# Fitting a nanobody to a NifB/NifX family protein

A phenylalanine on a helix, with lysines and an arginine nearby and a hydrophobic strand alongside, marks this site on the target, a NifB/NifX family molybdenum-iron cluster-binding protein from an unclassified Butyrivibrio.

Target sequence: MSYLIAVATSDGEIIDTHFGHADSFLILEVDEDGNYEEIEERDVRSACGGGEDCVRCSGSIMNDVAENLKDVDFVLCARSGPHAEEVLRRYGIAILDVIMPIDKAVPKIHKFRERYRTNVLI

Starting nanobody (VHH): QVQLQESGGGLVQAGGSLRLSCAASGSISIIYLAGWYRQAPGKEREFVAGIISDGTTYYADSVKGRFTISRDNAKNTVYLQMNSLKPEDTAVYYCAVHDFQVNIPVRLWDFFMDYWGQGTQVTVSS

All structures and binding outcomes here are computed, with no experiment behind them. Numbering runs sequentially along each chain rather than by an antibody scheme, and both chains have an F112. Each design mutates the template, the best nanobody so far, and replaces it only if predicted to bind better.

## Design 1

Q: In CDR3, F100 rests on target M100, P101 and K104, and F112 on target L96, V98, M100 and K108. Does F100→V with F112→Q tighten the hold?

A: Seemingly not; the predicted grip loosens greatly. No reliable pose emerges, perhaps because hydrophobic surface is lost, though neither mutation can be blamed alone.

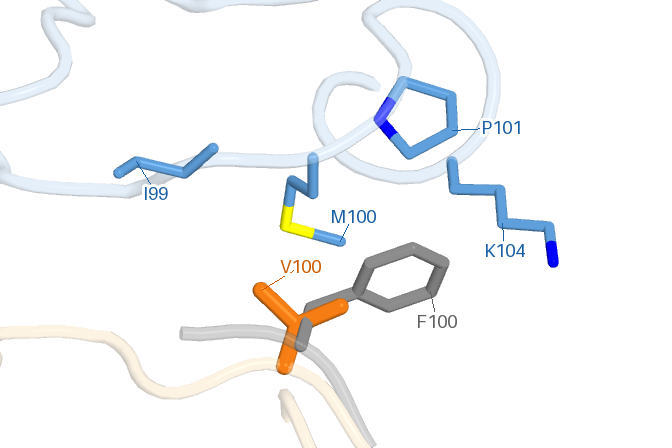
F100→V is overlaid on the template's pose, with the old side chain gray, the new one orange, and target I99, M100, P101 and K104 blue. Here and below, any dashes link polar atoms that lie close in one sampled model; the text goes by what most predictions agree on, which may be fewer bonds.

## Design 2

Q: F112→Y adds a hydroxyl to the ring contacting target L96, V98, M100 and K108. How does binding compare with the template's?

A: It is predicted to be weaker. Tyrosine gains a backbone hydrogen bond to target K108 but loses target L96, suggesting that a polar tip suits this greasy patch poorly.

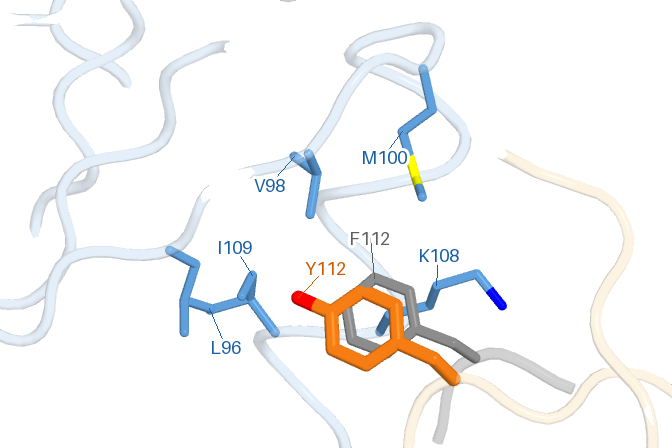
F112→Y is shown with target L96, V98, M100, K108 and I109.

## Design 3

Q: In CDR3, I104 grazes the target strand, F111 meets target K111, F112 and R115, and D114 forms a salt bridge with target K108. Do I104→N, F111→G and D114→S make a better binder?

A: No, a far poorer one is predicted, with no dependable pose. Removing a ring and a charge pair together may be the cause.

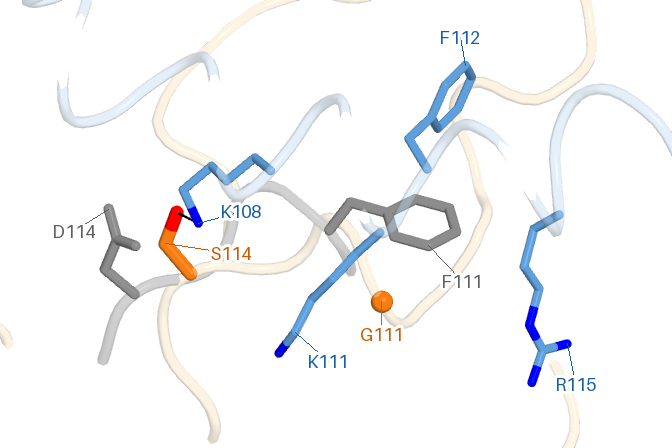
F111→G and D114→S appear with target K108, K111, F112 and R115.

## Design 4

Q: Binder F100 and F112 share target M100, while L108 in CDR3 touches target F112. With F100→L, L108→F and F112→M, is binding expected to hold, rise or fall?

A: It is likely to fall sharply, and the pose becomes uncertain. All the replacements are hydrophobic, so shape probably matters too.

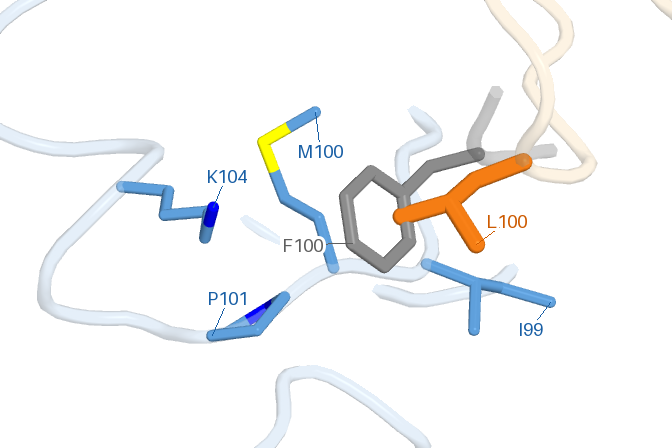
F100→L is shown with target I99, M100, P101 and K104.

## Design 5

Q: I52 in CDR2 has no steady contact, while Q101 in CDR3 lies against target I99, their backbones hydrogen-bonded. Does I52→N with Q101→N tighten the hold?

A: Seemingly yes, by prediction, and this becomes the template. N101 keeps the same interactions and N52 makes no lasting ones, so the contacts leave the gain unexplained.

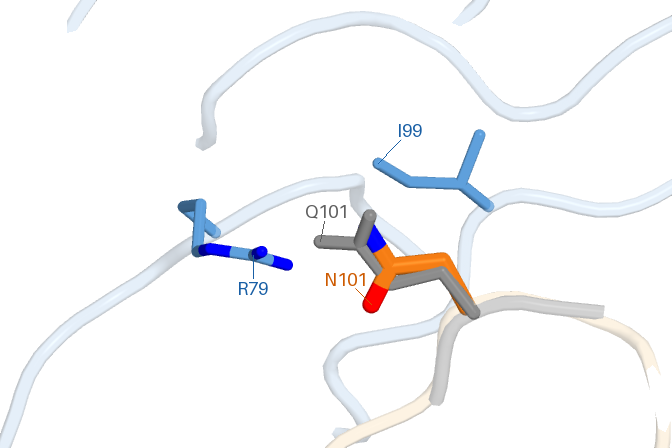
Q101→N appears with target R79 and I99.

## Design 6

Q: N103 in CDR3 hydrogen-bonds to target D97, backbone to backbone. How does N103→R compare with the template?

A: Predicted binding is about the same, so the template stays. The backbone bond survives, and any attraction to target D97 may be offset by the like charge of nearby target R79.

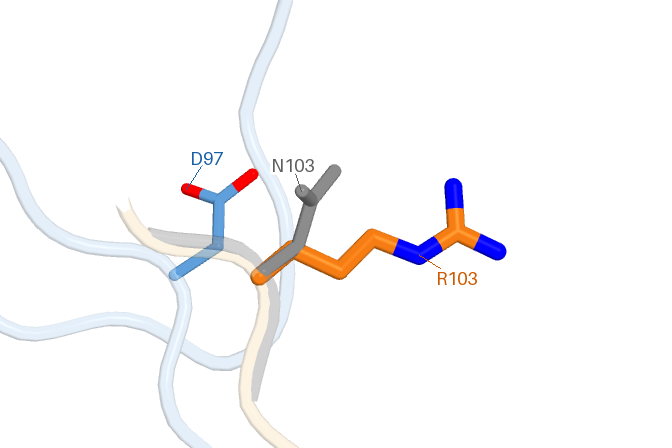
N103→R is shown with target D97.

## Design 7

Q: D54 in CDR2 lacks steady contact, L108 touches target F112, and F111 meets target K111, F112 and R115. Do D54→G, L108→M and F111→Y make a better binder?

A: Yes, a better one is predicted, and all three carry forward. M108 additionally reaches target L96, Y111 keeps the old ring's partners, and G54 stays uninvolved. Framework E44 gains a salt bridge with target R115, and binder F112 picks up target I109. Flexible methionine may fit well between helix and strand, but its share is not isolated.

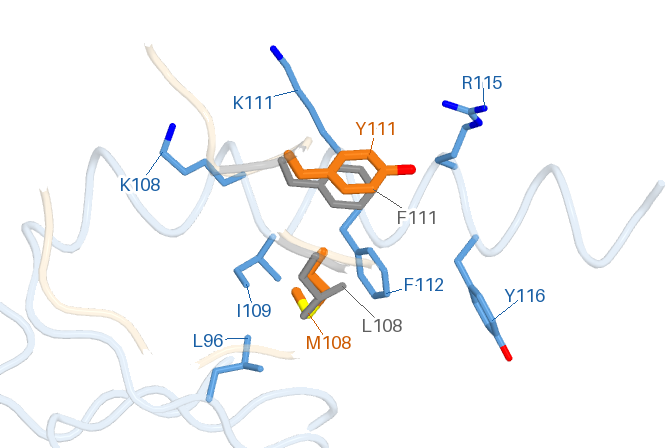
F111→Y and L108→M appear with target residues including L96, K111, F112 and R115.

## Design 8

Q: N103 pairs with the backbone of target D97, and R107 in CDR3 brushes target F112. With N103→L and R107→D, is binding expected to hold, rise or fall?

A: It is likely to fall. The backbone bond persists, but D107 has no steady partner and binder F112 loses target I109. Aspartate may be too short and polar for this spot, though L103 could contribute.

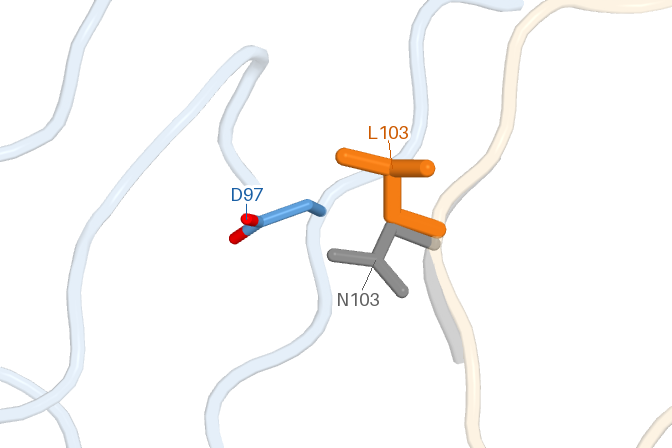
N103→L is shown with target D97.

## Design 9

Q: D114 forms a salt bridge with target K108. Does D114→F tighten the hold?

A: Seemingly not; the modelled grip is far looser, with no trustworthy pose. Phenylalanine cannot supply the opposite charge, and its bulk may also disturb the loop.

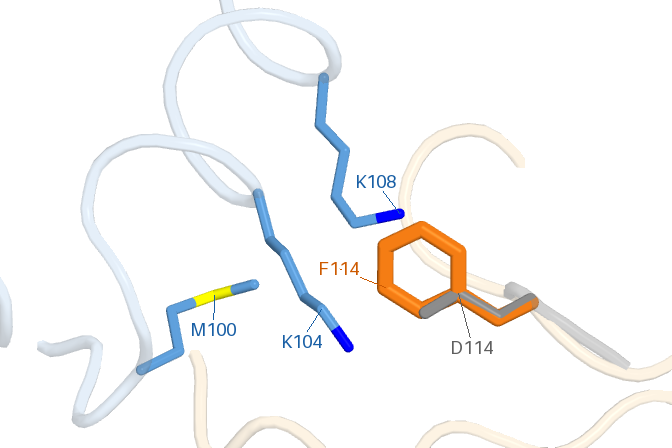
D114→F is overlaid on the template's pose near target M100, K104 and K108.

## Design 10

Q: R107 only skims target F112. How does R107→L compare with the template?

A: It is predicted to bind more tightly and becomes the template. Leucine nestles against target F112, Y116 and V120, a nonpolar patch that probably suits it better than a charged side chain. Binder P105 and M108 also reach target L121, while Y111 loses target R115 and binder F112 loses target I109.

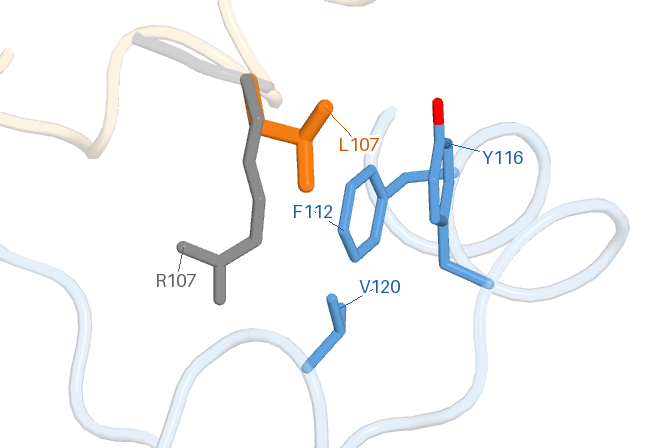
R107→L appears with target F112, Y116 and V120.

## Design 11

Q: L107 covers target F112, Y116 and V120, and binder F112 now rests on target M100 and K108. Do L107→T and F112→I make a better binder?

A: No, a far poorer one is predicted. T107 merely grazes target Y116, and I112 loses target M100, though it keeps target K108 and adds a backbone hydrogen bond there. The binder's E44 salt bridge also goes. Both smaller side chains probably leave hydrophobic surface uncovered.

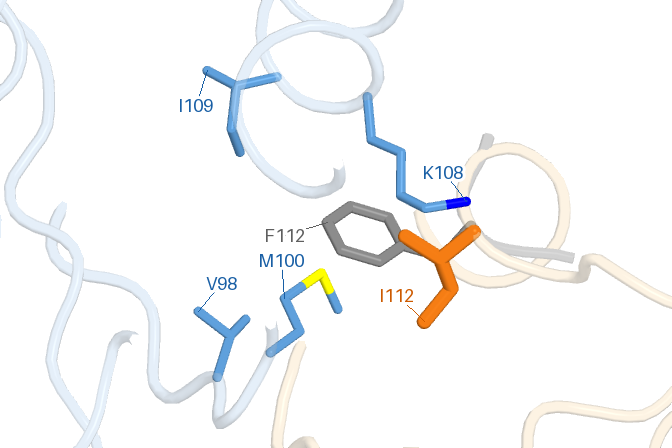
F112→I is shown with target V98, M100, K108 and I109.

## Design 12

Q: P105 in CDR3 touches target L121, Y111 meets target K111, F112 and Y116, and binder F112 contacts target M100 and K108. With P105→L, Y111→F and F112→G, is binding expected to hold, rise or fall?

A: It is likely to fall steeply, and no clear pose forms. Earlier templates tolerate F111, so suspicion falls on the missing ring at 112 or the loss of proline's stiffness.

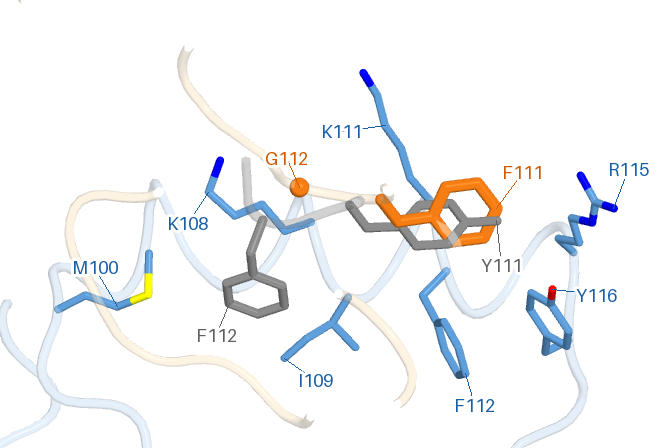
Y111→F and F112→G are overlaid on the template's pose near target M100, K108, K111, F112 and Y116.

## Design 13

Q: H98 in CDR3 brushes target M100, N101 pairs with target I99, and binder F112 lies on target M100 and K108. Do H98→W, N101→V and F112→Q tighten the hold?

A: Seemingly not; the predicted grip weakens greatly and the pose is unresolved. A polar residue at 112 is a plausible cause, but the other mutations cloud the picture.

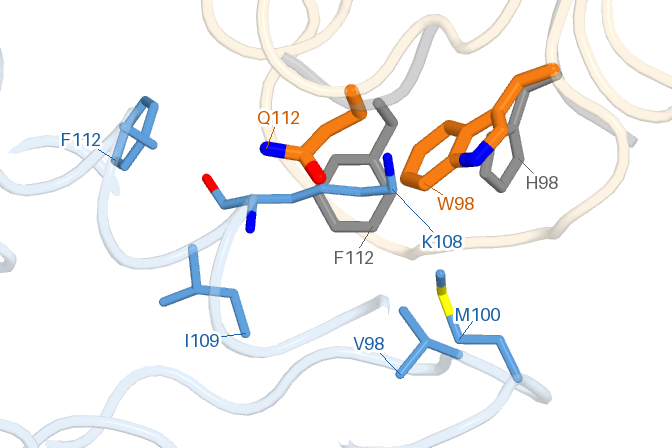
F112→Q and H98→W are overlaid on the template's pose near target V98, M100, K108, I109 and F112.

## Design 14

Q: F100 covers target M100, P101 and K104. How does F100→P compare with the template?

A: It is predicted to bind more weakly. Proline makes no lasting contact, and neighboring N101 loses its packing and backbone bond with target I99. Proline's constrained backbone may pull this stretch out of alignment.

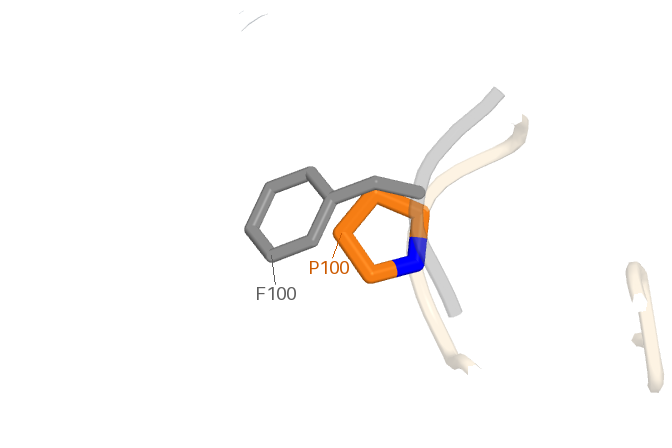
F100→P is shown with the template overlaid on the new pose.

## Design 15

Q: L107, M108 and Y111 surround target F112, also reaching target V120, L96 and K111, respectively. Do L107→I, M108→I and Y111→R make a better binder?

A: No, the prediction is far poorer, without a credible pose. Branching near the backbone may spoil the fit, and arginine may be repelled by the positively charged helix.

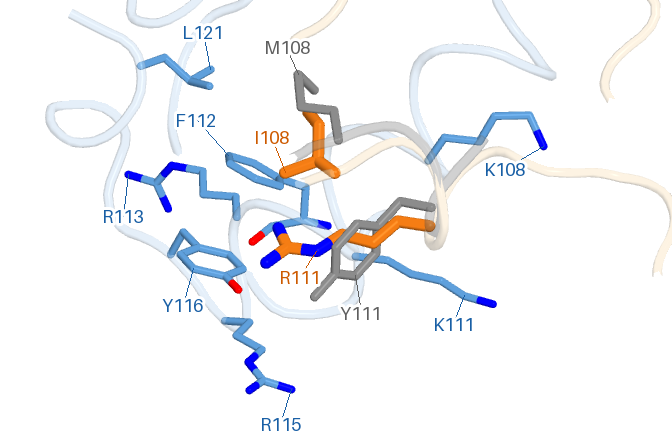
Y111→R and M108→I are overlaid on the template's pose near target K111, F112, R115, Y116 and L121.

## Design 16

Q: V102 in CDR3 sits against target V98. With V102→E, is binding expected to hold, rise or fall?

A: It is likely to fall a long way. Glutamate still touches target V98, and binder residues 103 to 105 gain strand contacts, but F100 loses target M100, P101 and K104. Placing a charge against valine probably shifts the loop.

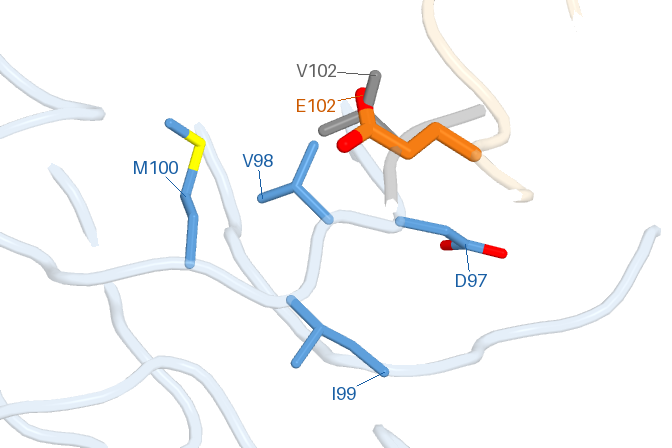
V102→E appears with target D97, V98, I99 and M100.

## Design 17

Q: D114 pairs its charge with target K108. Does D114→G tighten the hold?

A: Seemingly not; the computed grip loosens. The salt bridge disappears and F100 leaves its patch, despite new contacts elsewhere in CDR3. Since glycine and phenylalanine both fare worse here, the charge probably matters.

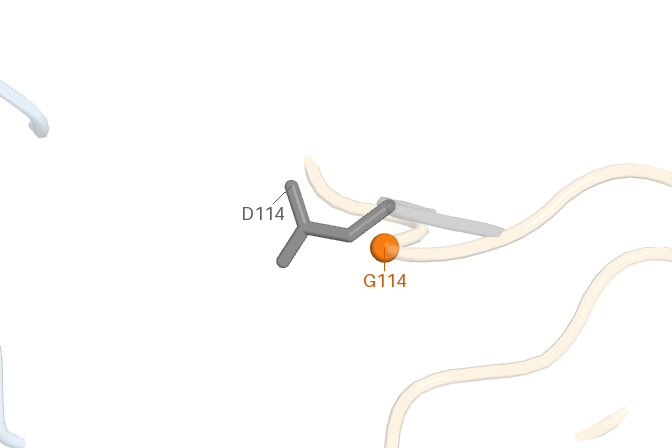
D114→G is shown with the template overlaid on the new pose.

## Design 18

Q: F100 contacts target M100, P101 and K104, L107 target F112, Y116 and V120, and Y111 target K111, F112 and Y116. How does a design with F100→W, L107→M and Y111→W compare with the template?

A: It is predicted to bind far more weakly. W100 loses target K104 and M107 loses target V120, while W111 adds target R115. The larger rings may fit awkwardly, but these modest changes hardly explain so large a drop.

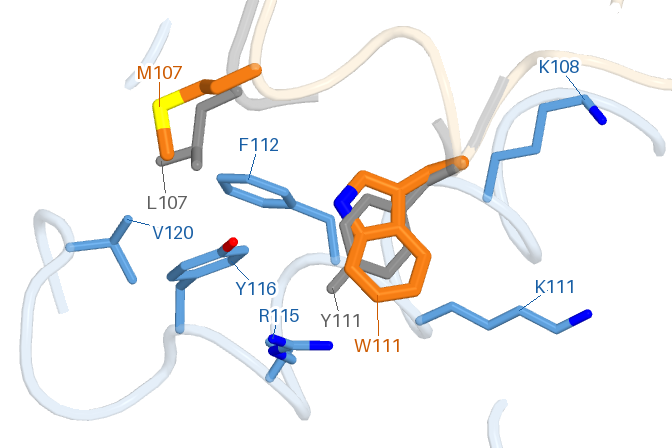
Y111→W and L107→M appear with target K108, K111, F112, R115, Y116 and V120.

## What this target wants

The best overall is design 10, predicted to bind far better than the start. It carries I52→N, D54→G, Q101→N, R107→L, L108→M and F111→Y.

Final sequence: QVQLQESGGGLVQAGGSLRLSCAASGSISIIYLAGWYRQAPGKEREFVAGINSGGTTYYADSVKGRFTISRDNAKNTVYLQMNSLKPEDTAVYYCAVHDFNVNIPVLMWDYFMDYWGQGTQVTVSS

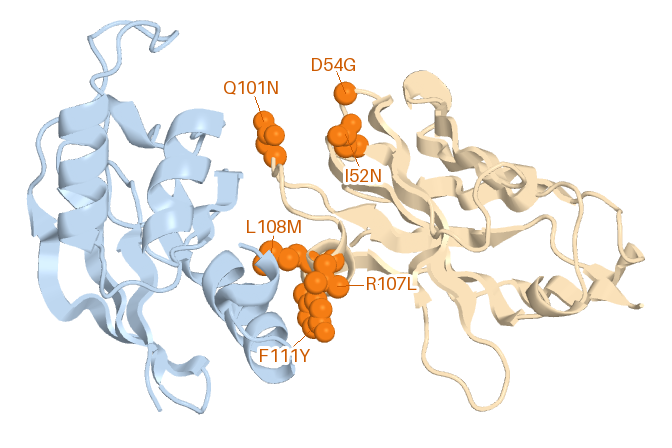
The final complex shows the target in pale blue and the binder in pale orange, with side chains that differ from the start as orange spheres.

CDR3 carries nearly all of this confidently modelled interface. Along the target strand and adjoining loop, the predictions favor backbone pairing from binder positions 101 and 103, with a nonpolar valine at 102 between them. They favor phenylalanine at both 100 and 112, flanking target M100.

Around target F112, they favor leucine at binder position 107, the only gain traced to a single mutation, together with methionine at 108 and tyrosine at 111. Acidic residues complement the basic helix, with binder D114 meeting target K108 and framework E44, itself untested, meeting target R115.

The predictions argue against proline at binder position 100, a negative charge at 102, a charged residue at 107 and loss of the aspartate at 114. Every design that replaces binder F112 fares worse, even with a substitute as close as tyrosine.